Scientist: The target is a DUF4729 domain-containing protein from Cellia: MQRLKLIRKPTQQQQQQQQQQQKPAASKLTKSNTIAPAHCPQPDCDQILLASNFLQHYLRDHSHLNFIAIEDRETMLFQFEESAFPLNEPFCLGILAYGGREPCRPENRPAAVGYATENQFLPQQYKYLKDFLPVLVMGCRTTRFHEEVAVEVHQQGEERNVSLVFWLLTMSTSVPLLGYLSVSDVLLRHRRRSMVKLRELTNSSSEFPGIGCLSKEWNLLQLQRKEIDVLSHGGTSLIKLEVMIDGPC

The starting nanobody, numbered sequentially along its chain, is: QVQLQESGGGLVQAGGSLRLSCAASGNTSGIYFRGWYRQAPGKERELVASITINGGADYADSVKGRFTISRDNAKNTVYLQMNSLKPEDTAVYYCAASESAILFLRDYYEEAFDYWGQGTQVTVSS

A model of the two together, with the target as the first chain:
């Protein structure tokens, strides 16, 4: 039995395929869809990303990442420990192909409502995702979140200043898209929850979450050292992250 | 490529204890998660316990406080200590391993593990 990536077509995805072909997203290229290409945010990856190759690139070259097609307000659960995150290096937990509200209706899919997505060159089993919006679930374990340089703190080697931060990336947000991030302990007794705006992928997205631009609670979910300790039961238990995308209609 | 071999299953009286072992062979350097699943007759396979290379663990609600997952890195072996066994624990137990540092869970309980063992029968008699 092989590791199962949840990109195989669940029942919801099968319903999404009853409709005929989708309109190309070309009409959305007049403005935000012509944004400059961006580097893939994965470490050691040289790929230049466009809306057309984003999903194909991840399916082909980052197939180790969890991948799933989702509809609006469908909850996805990730489970991990703090040490899974390299220090001060953005880390991708997985990729979501967001299909919108009732994606079985092509007019409700992201490409039809103004998001710049037309995924090309997909394997046959994934061609139905042509007009879905790829979303990266990102995290980072960092000592530099609220400070541009925390050099003196690193000298003491203290884990006290460590934060875990989570955010969502996509290629285009000409229409604002919101997500809900909820982090809990394994007993579901403690929870931190935040509504976040999906961020556009830029050439700086492979760097630590932007100097000064990711400190707002509407852009990310941040856990401080004390919260991490509560959620992980002092490092003896896994932490759970729930992700849900809430589109505008 | 990784191969997993379970052992330690058998017949035990209710209230008794049993310890399952899962030895891993092959190129195990990339394995991050190890876990145990079980499948009772007529039921879907369910995750029972998981453990990371660092010892972080999680358990299904039905076994918390009774089962303990542990790891011996020198032997490339993961154990499931099952105490206070109940007839409801009767199942084929499978060990599993994943190279991903992020365990992805979905509502219908399927889990993306890369490698699986053949299974070992545990029968708890009343």
């Amino acid at each position: 039995m092989q590791r199962l990536k949840l990109i195989r077509k669940p029942t919801q995805q099968q319903q999404q395929q009853q409709q005929q072909q989708q309109k190309p997203a070309a009409s959305k290229l007049t403005k935000s869809n012509t944004i400059a290409p961006a580097h893939c945010p994965q470490p050691d990856c040289d790929q230049i990303l466009l809306a057309s190759n984003f999903l194909q690139h991840y399916l082909r070259d980052h197939s180790h990442l969890n991948f799933i097609a989702i509809e609006d307000r469908e909850t996805m659960l990730f489970q991990f420990e703090e040490s899974a995150f390299p220090l001060n290096e953005p880390f991708c937990l997985g990729i979501l192909a967001y299909g919108g509200r009732e994606p079985c209706r092509p007019e409700n899919r992201p490409a039809a409502v103004g998001y710049a997505t037309e995924n090309q060159f997909l394997p046959q089993q994934y061609k139905y995702l042509k007009d879905f919006l790829p979303v990266l679930v990102m995290g980072c374990r960092t000592t530099r979140f609220h400070e541009e340089v925390a050099v003196e703190v690193h000298q003491q080697g203290e884990e006290r200043n460590v934060s875990l931060v989570f955010w969502l990336l996509t290629m285009s947000t000409s229409v604002p898209l919101l997500g809900y991030l909820s982090v809990s302990d394994v007993l579901l007794r403690h929870r931190r929850r935040s509504m976040v705006k999906l961020r556009e992928l830029t050439n700086s997205s492979s760097e630590f979450p932007g100097i000064g631009c990711l400190s707002k609670e509407w852009n990310l979910l941040q856990l401080q050292r004390k919260e991490i300790d509560v959620l992980s039961h002092g490092g003896t238990s896994l932490i759970k992250l729930e992700v849900m995308i809430d589109g505008p209609c | 490529q990784v191969q997993l071999q379970e052992s330690g299953g058998g017949l035990v009286q209710a209230g008794g204890s049993l310890r399952l072992s899962c030895a891993a062979s092959g190129n195990t350097s990339g394995i991050y998660f190890r876990g145990w699943y079980r499948q009772a007759p007529g039921k879907e396979r369910e995750l029972v316990a998981s453990i990371t290379i660092n010892g972080g663990a999680d358990y299904a609600d039905s076994v918390k406080g009774r089962f303990t997952i542990s790891r011996d890195n020198a032997k490339n072996t993961v154990y499931l200590q099952m105490n206070s066994l109940k007839p409801e624990d009767t199942a084929v137990y499978y060990c599993a391993a994943s190279e991903s540092a992020i365990l992805f869970l979905r509502d219908y309980y399927e889990e993306a593990f890369d490698y699986w063992g053949q299974g070992t029968q545990v029968t708890v008699s009343s």

Colleague: Every structure and effect on binding here is a computed estimate, plausible but not measured.

Scientist: The first variant is S50W/T52I/F113P/Y115W. Binder T52 hydrogen-bonds to target E81, S50 grazes target Q79 and L238, F113 grazes target R3, and Y115 has no lasting contact. Does it gain or lose predicted affinity?

Colleague: It loses a great deal, and the model cannot place it reliably. Isoleucine lacks the hydroxyl that bonded to E81, and tryptophan may crowd Q79, but no single mutation can be blamed.

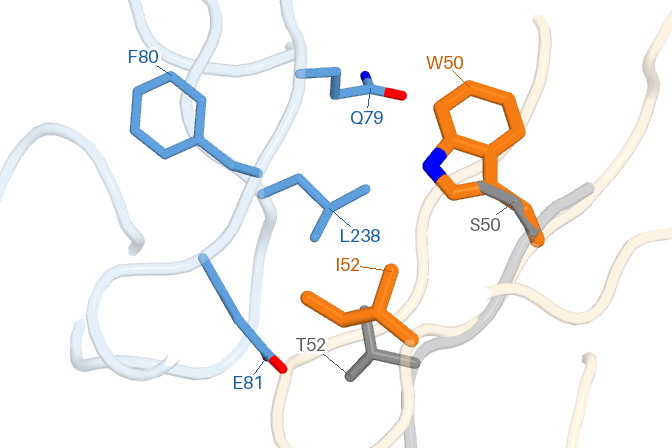
T52I and S50W laid onto the earlier pose near target Q79, E81 and L238, with old side chains gray, new ones orange and target residues blue. Here and below, any dashes link polar atoms that lie close in one sampled model; a bond that most other predictions lack is treated as absent in the text.

Scientist: Back on the starting design, A57 lightly touches the target loop at T236, S237 and L238. After A57E, does the binder attach better?

Colleague: No, it is predicted to attach less well, and its placement becomes uncertain. A longer, charged side chain may be hard to accommodate beside that loop.

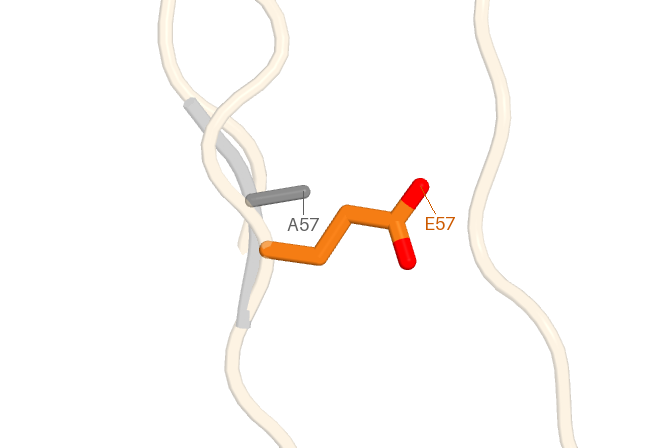
A57E, with no target residue close enough to be drawn.

Scientist: Next is N54Q/A101F/F113N/D114F. Binder N54 hydrogen-bonds to target E81 and S83, and A101 rests on target A84. D114 forms a salt bridge with target R3, which F113 brushes. Would you call the result stronger or weaker?

Colleague: Much weaker in the prediction, with no dependable binding geometry. Phenylalanine cannot keep the salt bridge at 114 and may be too bulky at 101, though these effects aren't separated.

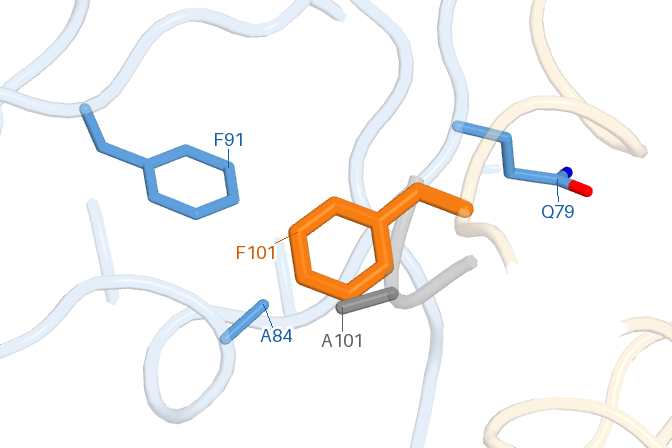
A101F laid onto the earlier pose, beside target Q79, A84 and F91.

Scientist: F33S/N54R/S100N/Y115H changes binder N54 and Y115 again, along with F33, which lies against target L238, and S100, which skims target N66. Would you keep it or drop it?

Colleague: Drop it; predicted binding suffers badly, and no clear arrangement emerges. Arginine might seem a good partner for target E81, but it could overshoot where the short asparagine fits. Serine at 33 also gives up a hydrophobic surface.

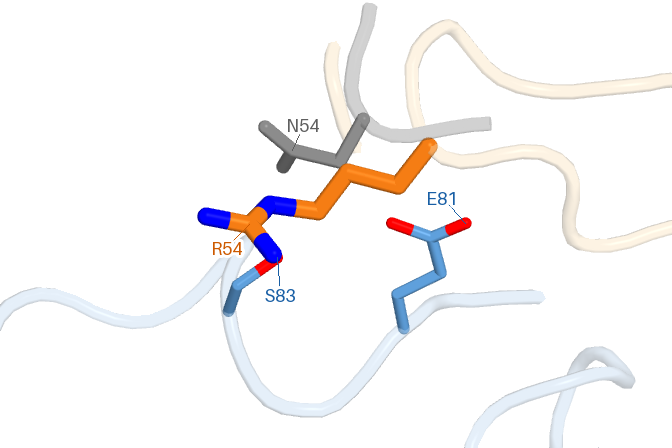
N54R with target E81 and S83.

Scientist: What about F113L alone, where the phenylalanine only brushes target R3? Is affinity gained or lost?

Colleague: Predicted affinity falls sharply, and the binder's position is unresolved. That faint contact doesn't explain it. The ring may support the shape of the binder's CDR3 loop, which would also fit the earlier variants that replaced it.

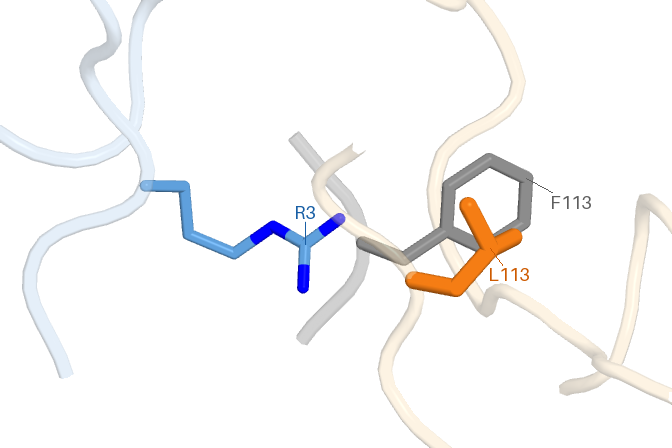
F113L with target R3.

Scientist: In F33T/R106Y, binder F33 starts against target L238, while R106 lies on target I68 and M76 and pairs with target E74. Does this one attach better?

Colleague: No, far less well by prediction, with no trustworthy pose. Tyrosine cannot supply the positive charge, and threonine probably covers L238 poorly. Either could matter. The starting design remains the running best.

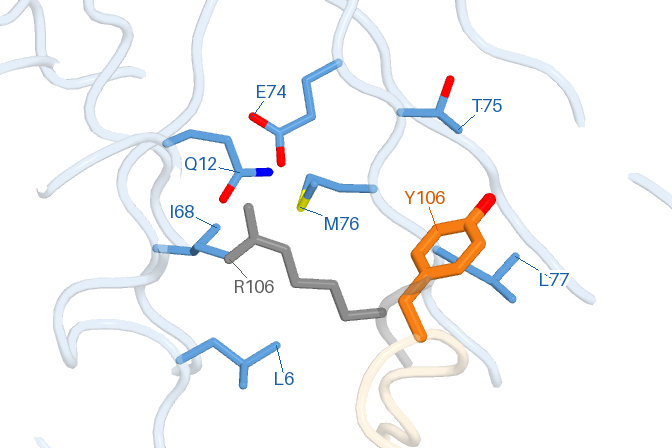
R106Y laid onto the earlier pose, with target residues including I68, E74 and M76.

Scientist: Binder G56, in CDR2, makes only glancing contact with target E81, T236 and L238. Would G56L give a stronger or weaker binder?

Colleague: Stronger, as modelled, and it becomes the running best. Leucine settles against target E81, T236, S237 and L238, probably filling space that glycine left empty. Elsewhere, binder E99 gains a salt bridge to target R3, while N54 loses its hydrogen bond to target S83 and D58 loses its packing against L238.

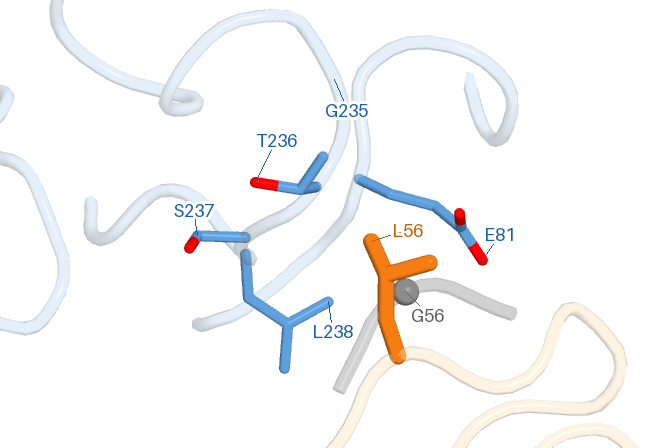
G56L among target E81, T236, S237 and L238.

Scientist: On top of G56L comes A101I/R106K. Binder A101 now grazes target Q79, F80 and A84. R106 pairs with target E74 and touches target I68, M76 and the like-charged R8. Keep or drop?

Colleague: Drop it; computed binding suffers. Isoleucine reaches target A84 and F85, and lysine keeps the E74 bridge, but binder I102 loses its packing with target F80, and E99 its bridge to R3. Extra bulk at 101 may nudge its neighbor, though the lysine could also contribute.

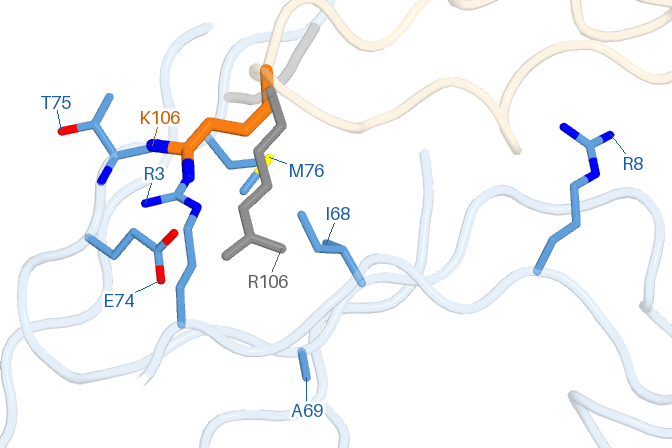
R106K near target R8, I68, E74 and M76.

Scientist: Consider Y32G/L103R/F104T/E110P. Binder Y32 hydrogen-bonds to target E81, and L103 pairs backbone to backbone with target Q79. F104 sits on target N66, I68, M76 and F78, and E110 skims target R8. Does affinity rise or fall?

Colleague: It is predicted to fall steeply, leaving no reliable picture of the complex. Removing two aromatic side chains probably strips packing from both the E81 region and the hydrophobic patch around F78.

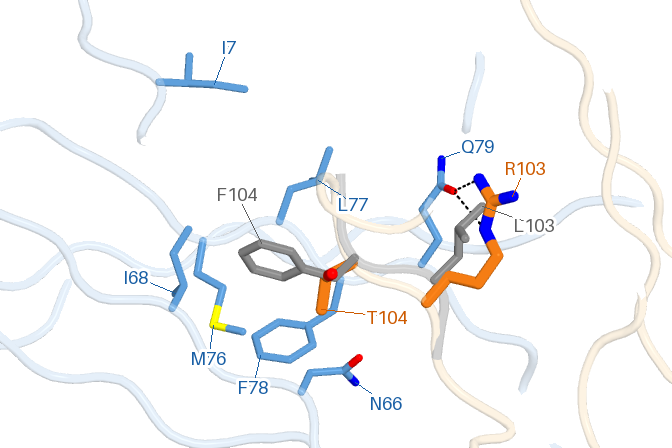
F104T and L103R with target N66, I68, M76, F78 and Q79.

Scientist: F104M/E111D changes that same binder phenylalanine on the F78 patch, plus E111, which has no persistent contact. Does the binder attach better than before?

Colleague: Yes, it is predicted to attach better, and both mutations join G56L in the running best. Methionine keeps the ring's partners and adds target F67, while D111 just reaches target L6. Binder E99 loses its bridge to R3, and R106 stops pressing on target R8. A flexible hydrophobic chain may fit this patch better, but its effect isn't isolated.

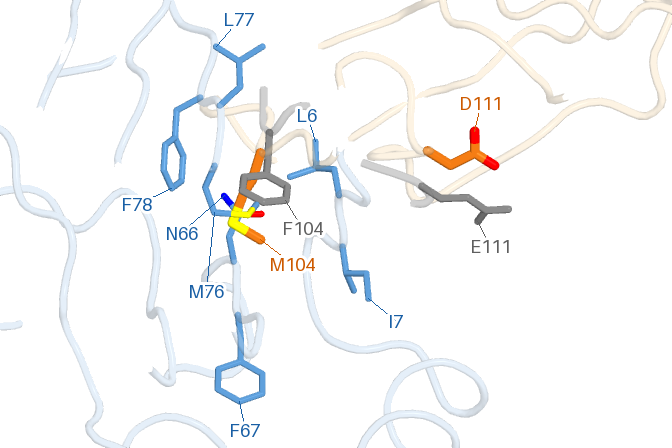
F104M and E111D with target L6, N66, F67, M76 and F78.

Scientist: Now T52S/I53R/R106G/Y109S. Binder T52 bonds to and lies against target E81. R106 bridges to target E74, touches M76 and hydrogen-bonds to the backbone of target A69. Binder I53 and Y109 have no stable contacts. Stronger or weaker?

Colleague: Stronger in the model, so all four carry forward. Serine keeps the E81 hydrogen bond, and the other three make no lasting contact. The binder shifts: Y32 meets target A84, L105 meets target K240, and I102 trades target F80 and F91 for F85. Glycine may let CDR3 resettle, though the credit can't be assigned. The E74 bridge appears dispensable in this setting.

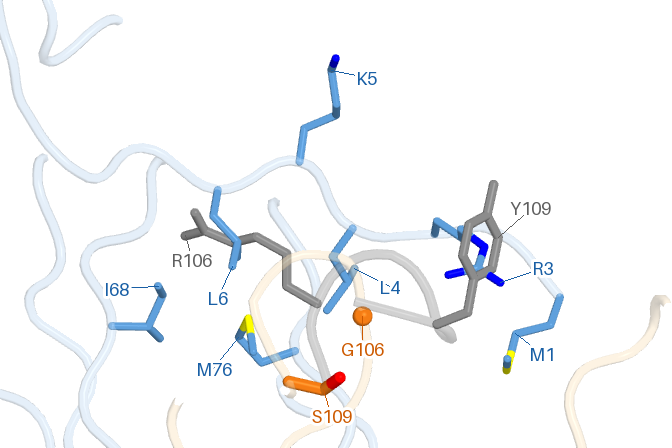
R106G and Y109S with target residues including R3, L6, I68 and M76.

Scientist: Binder L103 holds target Q79 through a backbone hydrogen bond. Would you keep L103Q or drop it?

Colleague: Either way; predicted binding hardly shifts, so the running best retains leucine. Glutamine preserves the backbone bond and adds another hydrogen bond to Q79, but binder S50 and D58 lose theirs to that residue. The exchange may roughly cancel out.

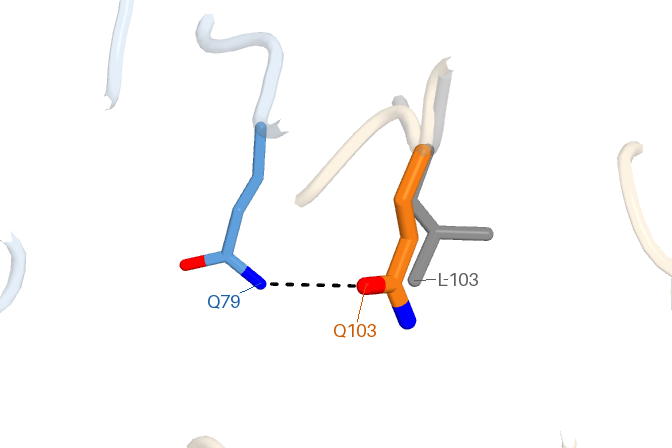
L103Q with target Q79.

Scientist: Binder L105 pairs with the backbone of target L77 and nestles against target L77, Q79 and K240. Binder D107 has no regular partner. Tell me whether L105A/D107E gains or loses affinity.

Colleague: It loses predicted affinity. Alanine keeps the backbone bond but no longer reaches K240, and E107 only grazes target R8. Binder S50 loses its Q79 bond, and D58 its packing on target Q79 and V186. Leucine's bulk may help hold this cluster together.

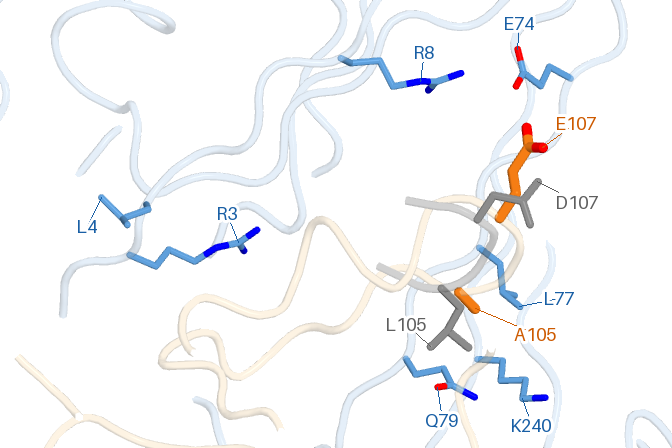
L105A and D107E with target R8, L77, Q79 and K240.

Scientist: Returning to binder L103 and its backbone bond with target Q79, does L103F attach better?

Colleague: No, it is expected to attach far less well. The backbone bond survives and the ring lies against Q79, while binder S50 and D58 lose their hydrogen bonds there. L103Q loses those too at no clear cost, so that alone is no explanation. Perhaps the ring shields a polar group without offering the replacement bond that glutamine does.

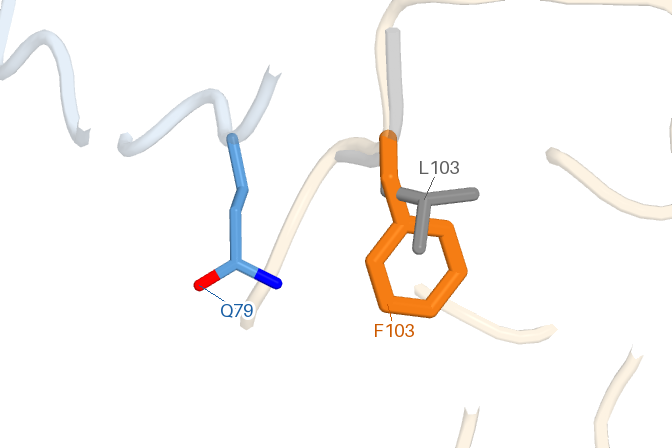
L103F with target Q79.

Scientist: Binder Y108 leans on target R8 and I68, and A112 is just within reach of target N66. Would Y108M/A112L be stronger or weaker?

Colleague: Weaker, by prediction. Methionine finds no steady partner, L112 still only skims N66, and binder S50 loses its bond to target Q79. The flat tyrosine ring probably suits the R8 and I68 surface better, although two residues changed.

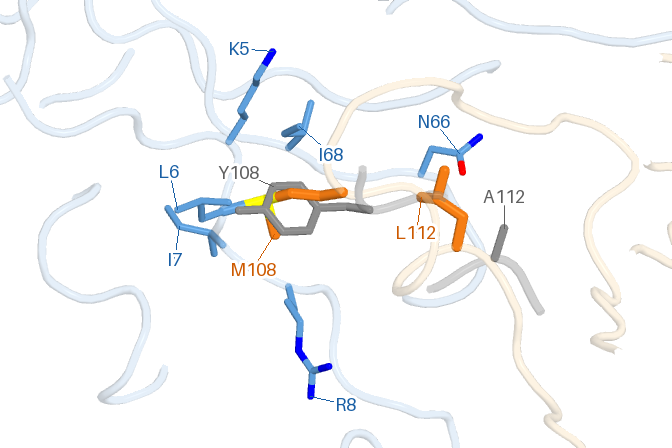
Y108M and A112L near target R8, N66 and I68.

Scientist: Take S50Q/L103P/L105D/Y108L. Binder S50 hydrogen-bonds to target Q79, L103 and L105 pair with the target backbone at Q79 and L77, and Y108 covers target R8 and I68. Keep or drop?

Colleague: Drop it; modelled binding suffers severely, and no convincing pose remains. Proline has no backbone NH and may disrupt pairing with the target strand, while aspartate would put a charge beside hydrophobic L77. The other two mutations may add to the cost.

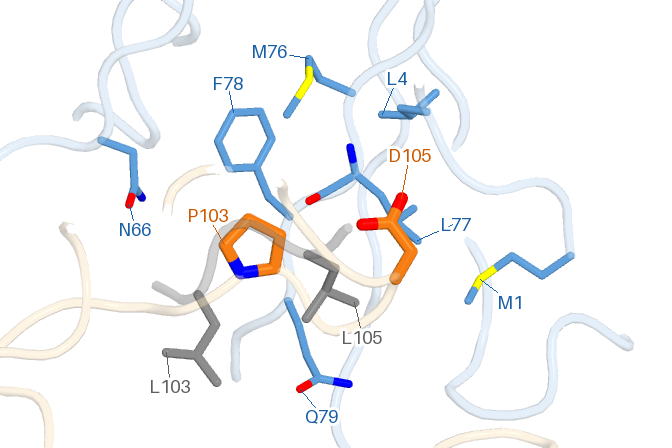
L105D and L103P laid onto the earlier pose, beside target M76, L77, F78 and Q79.

Scientist: Binder D58 hydrogen-bonds to target Q79, touches target V186 and forms a salt bridge with target K240. Does D58Y gain or lose affinity?

Colleague: It loses heavily in the prediction. Tyrosine still lies against Q79, but the hydrogen bond, salt bridge and V186 contact go, as does binder S50's bond to Q79. This spot seems to suit a short, negatively charged side chain.

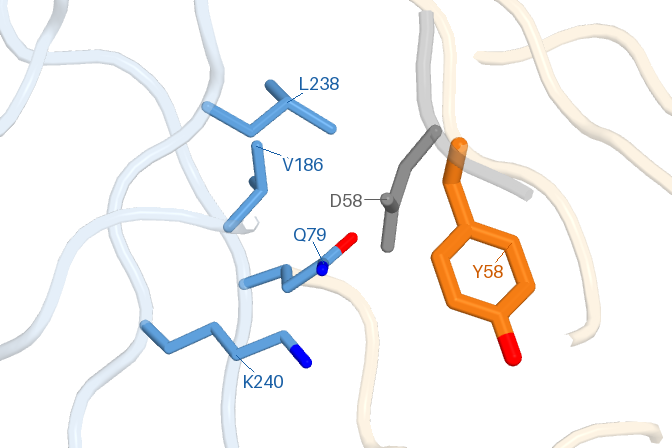
D58Y with target Q79, V186, L238 and K240.

Scientist: Which design is best overall?

Colleague: The one carrying T52S/I53R/G56L/F104M/R106G/Y109S/E111D. It is predicted to bind far better than the start, with a confidently modelled interface. Its sequence is: QVQLQESGGGLVQAGGSLRLSCAASGNTSGIYFRGWYRQAPGKERELVASISRNGLADYADSVKGRFTISRDNAKNTVYLQMNSLKPEDTAVYYCAASESAILMLGDYSEDAFDYWGQGTQVTVSS

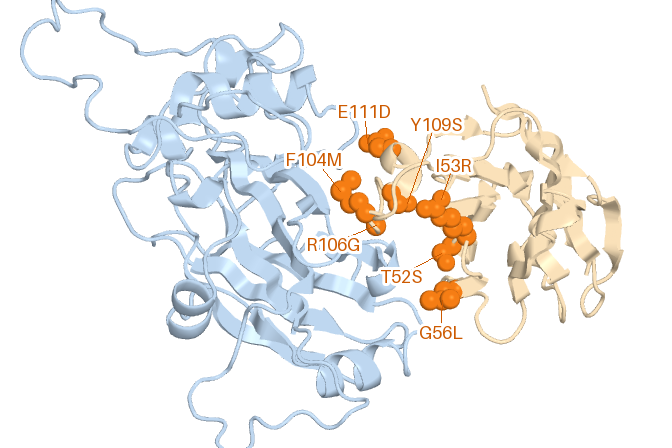
The whole final complex, with the target pale blue, the binder pale orange and side chains that differ from the start as orange spheres.

Scientist: So what does this target want from a binder?

Colleague: The predictions favor a CDR3 that pairs with the target strand at L77 and Q79 through the backbone of binder positions 105 and 103. Around that pairing they favor hydrophobic side chains: I102 on target F78, F85 and L93, M104 on target I68, M76 and F78, a full-sized leucine at 105, and Y108 on target R8 and I68.

In the other loops they favor polar partners for two target side chains. Binder Y32, S52 and N54 hydrogen-bond to E81, while S50 and D58 bond to Q79, with D58 also balancing target K240. Beside them, binder F33 and L56 cover target L238, and leucine at 56 is the one gain traced to a single mutation.

They disfavor phenylalanine at 103, tyrosine at 58, glutamate at 57 and replacing F113, even though it lies at most on the fringe of the interface. Proline or negative charge in the strand-pairing segment also looks risky, though that evidence comes only from combined mutations.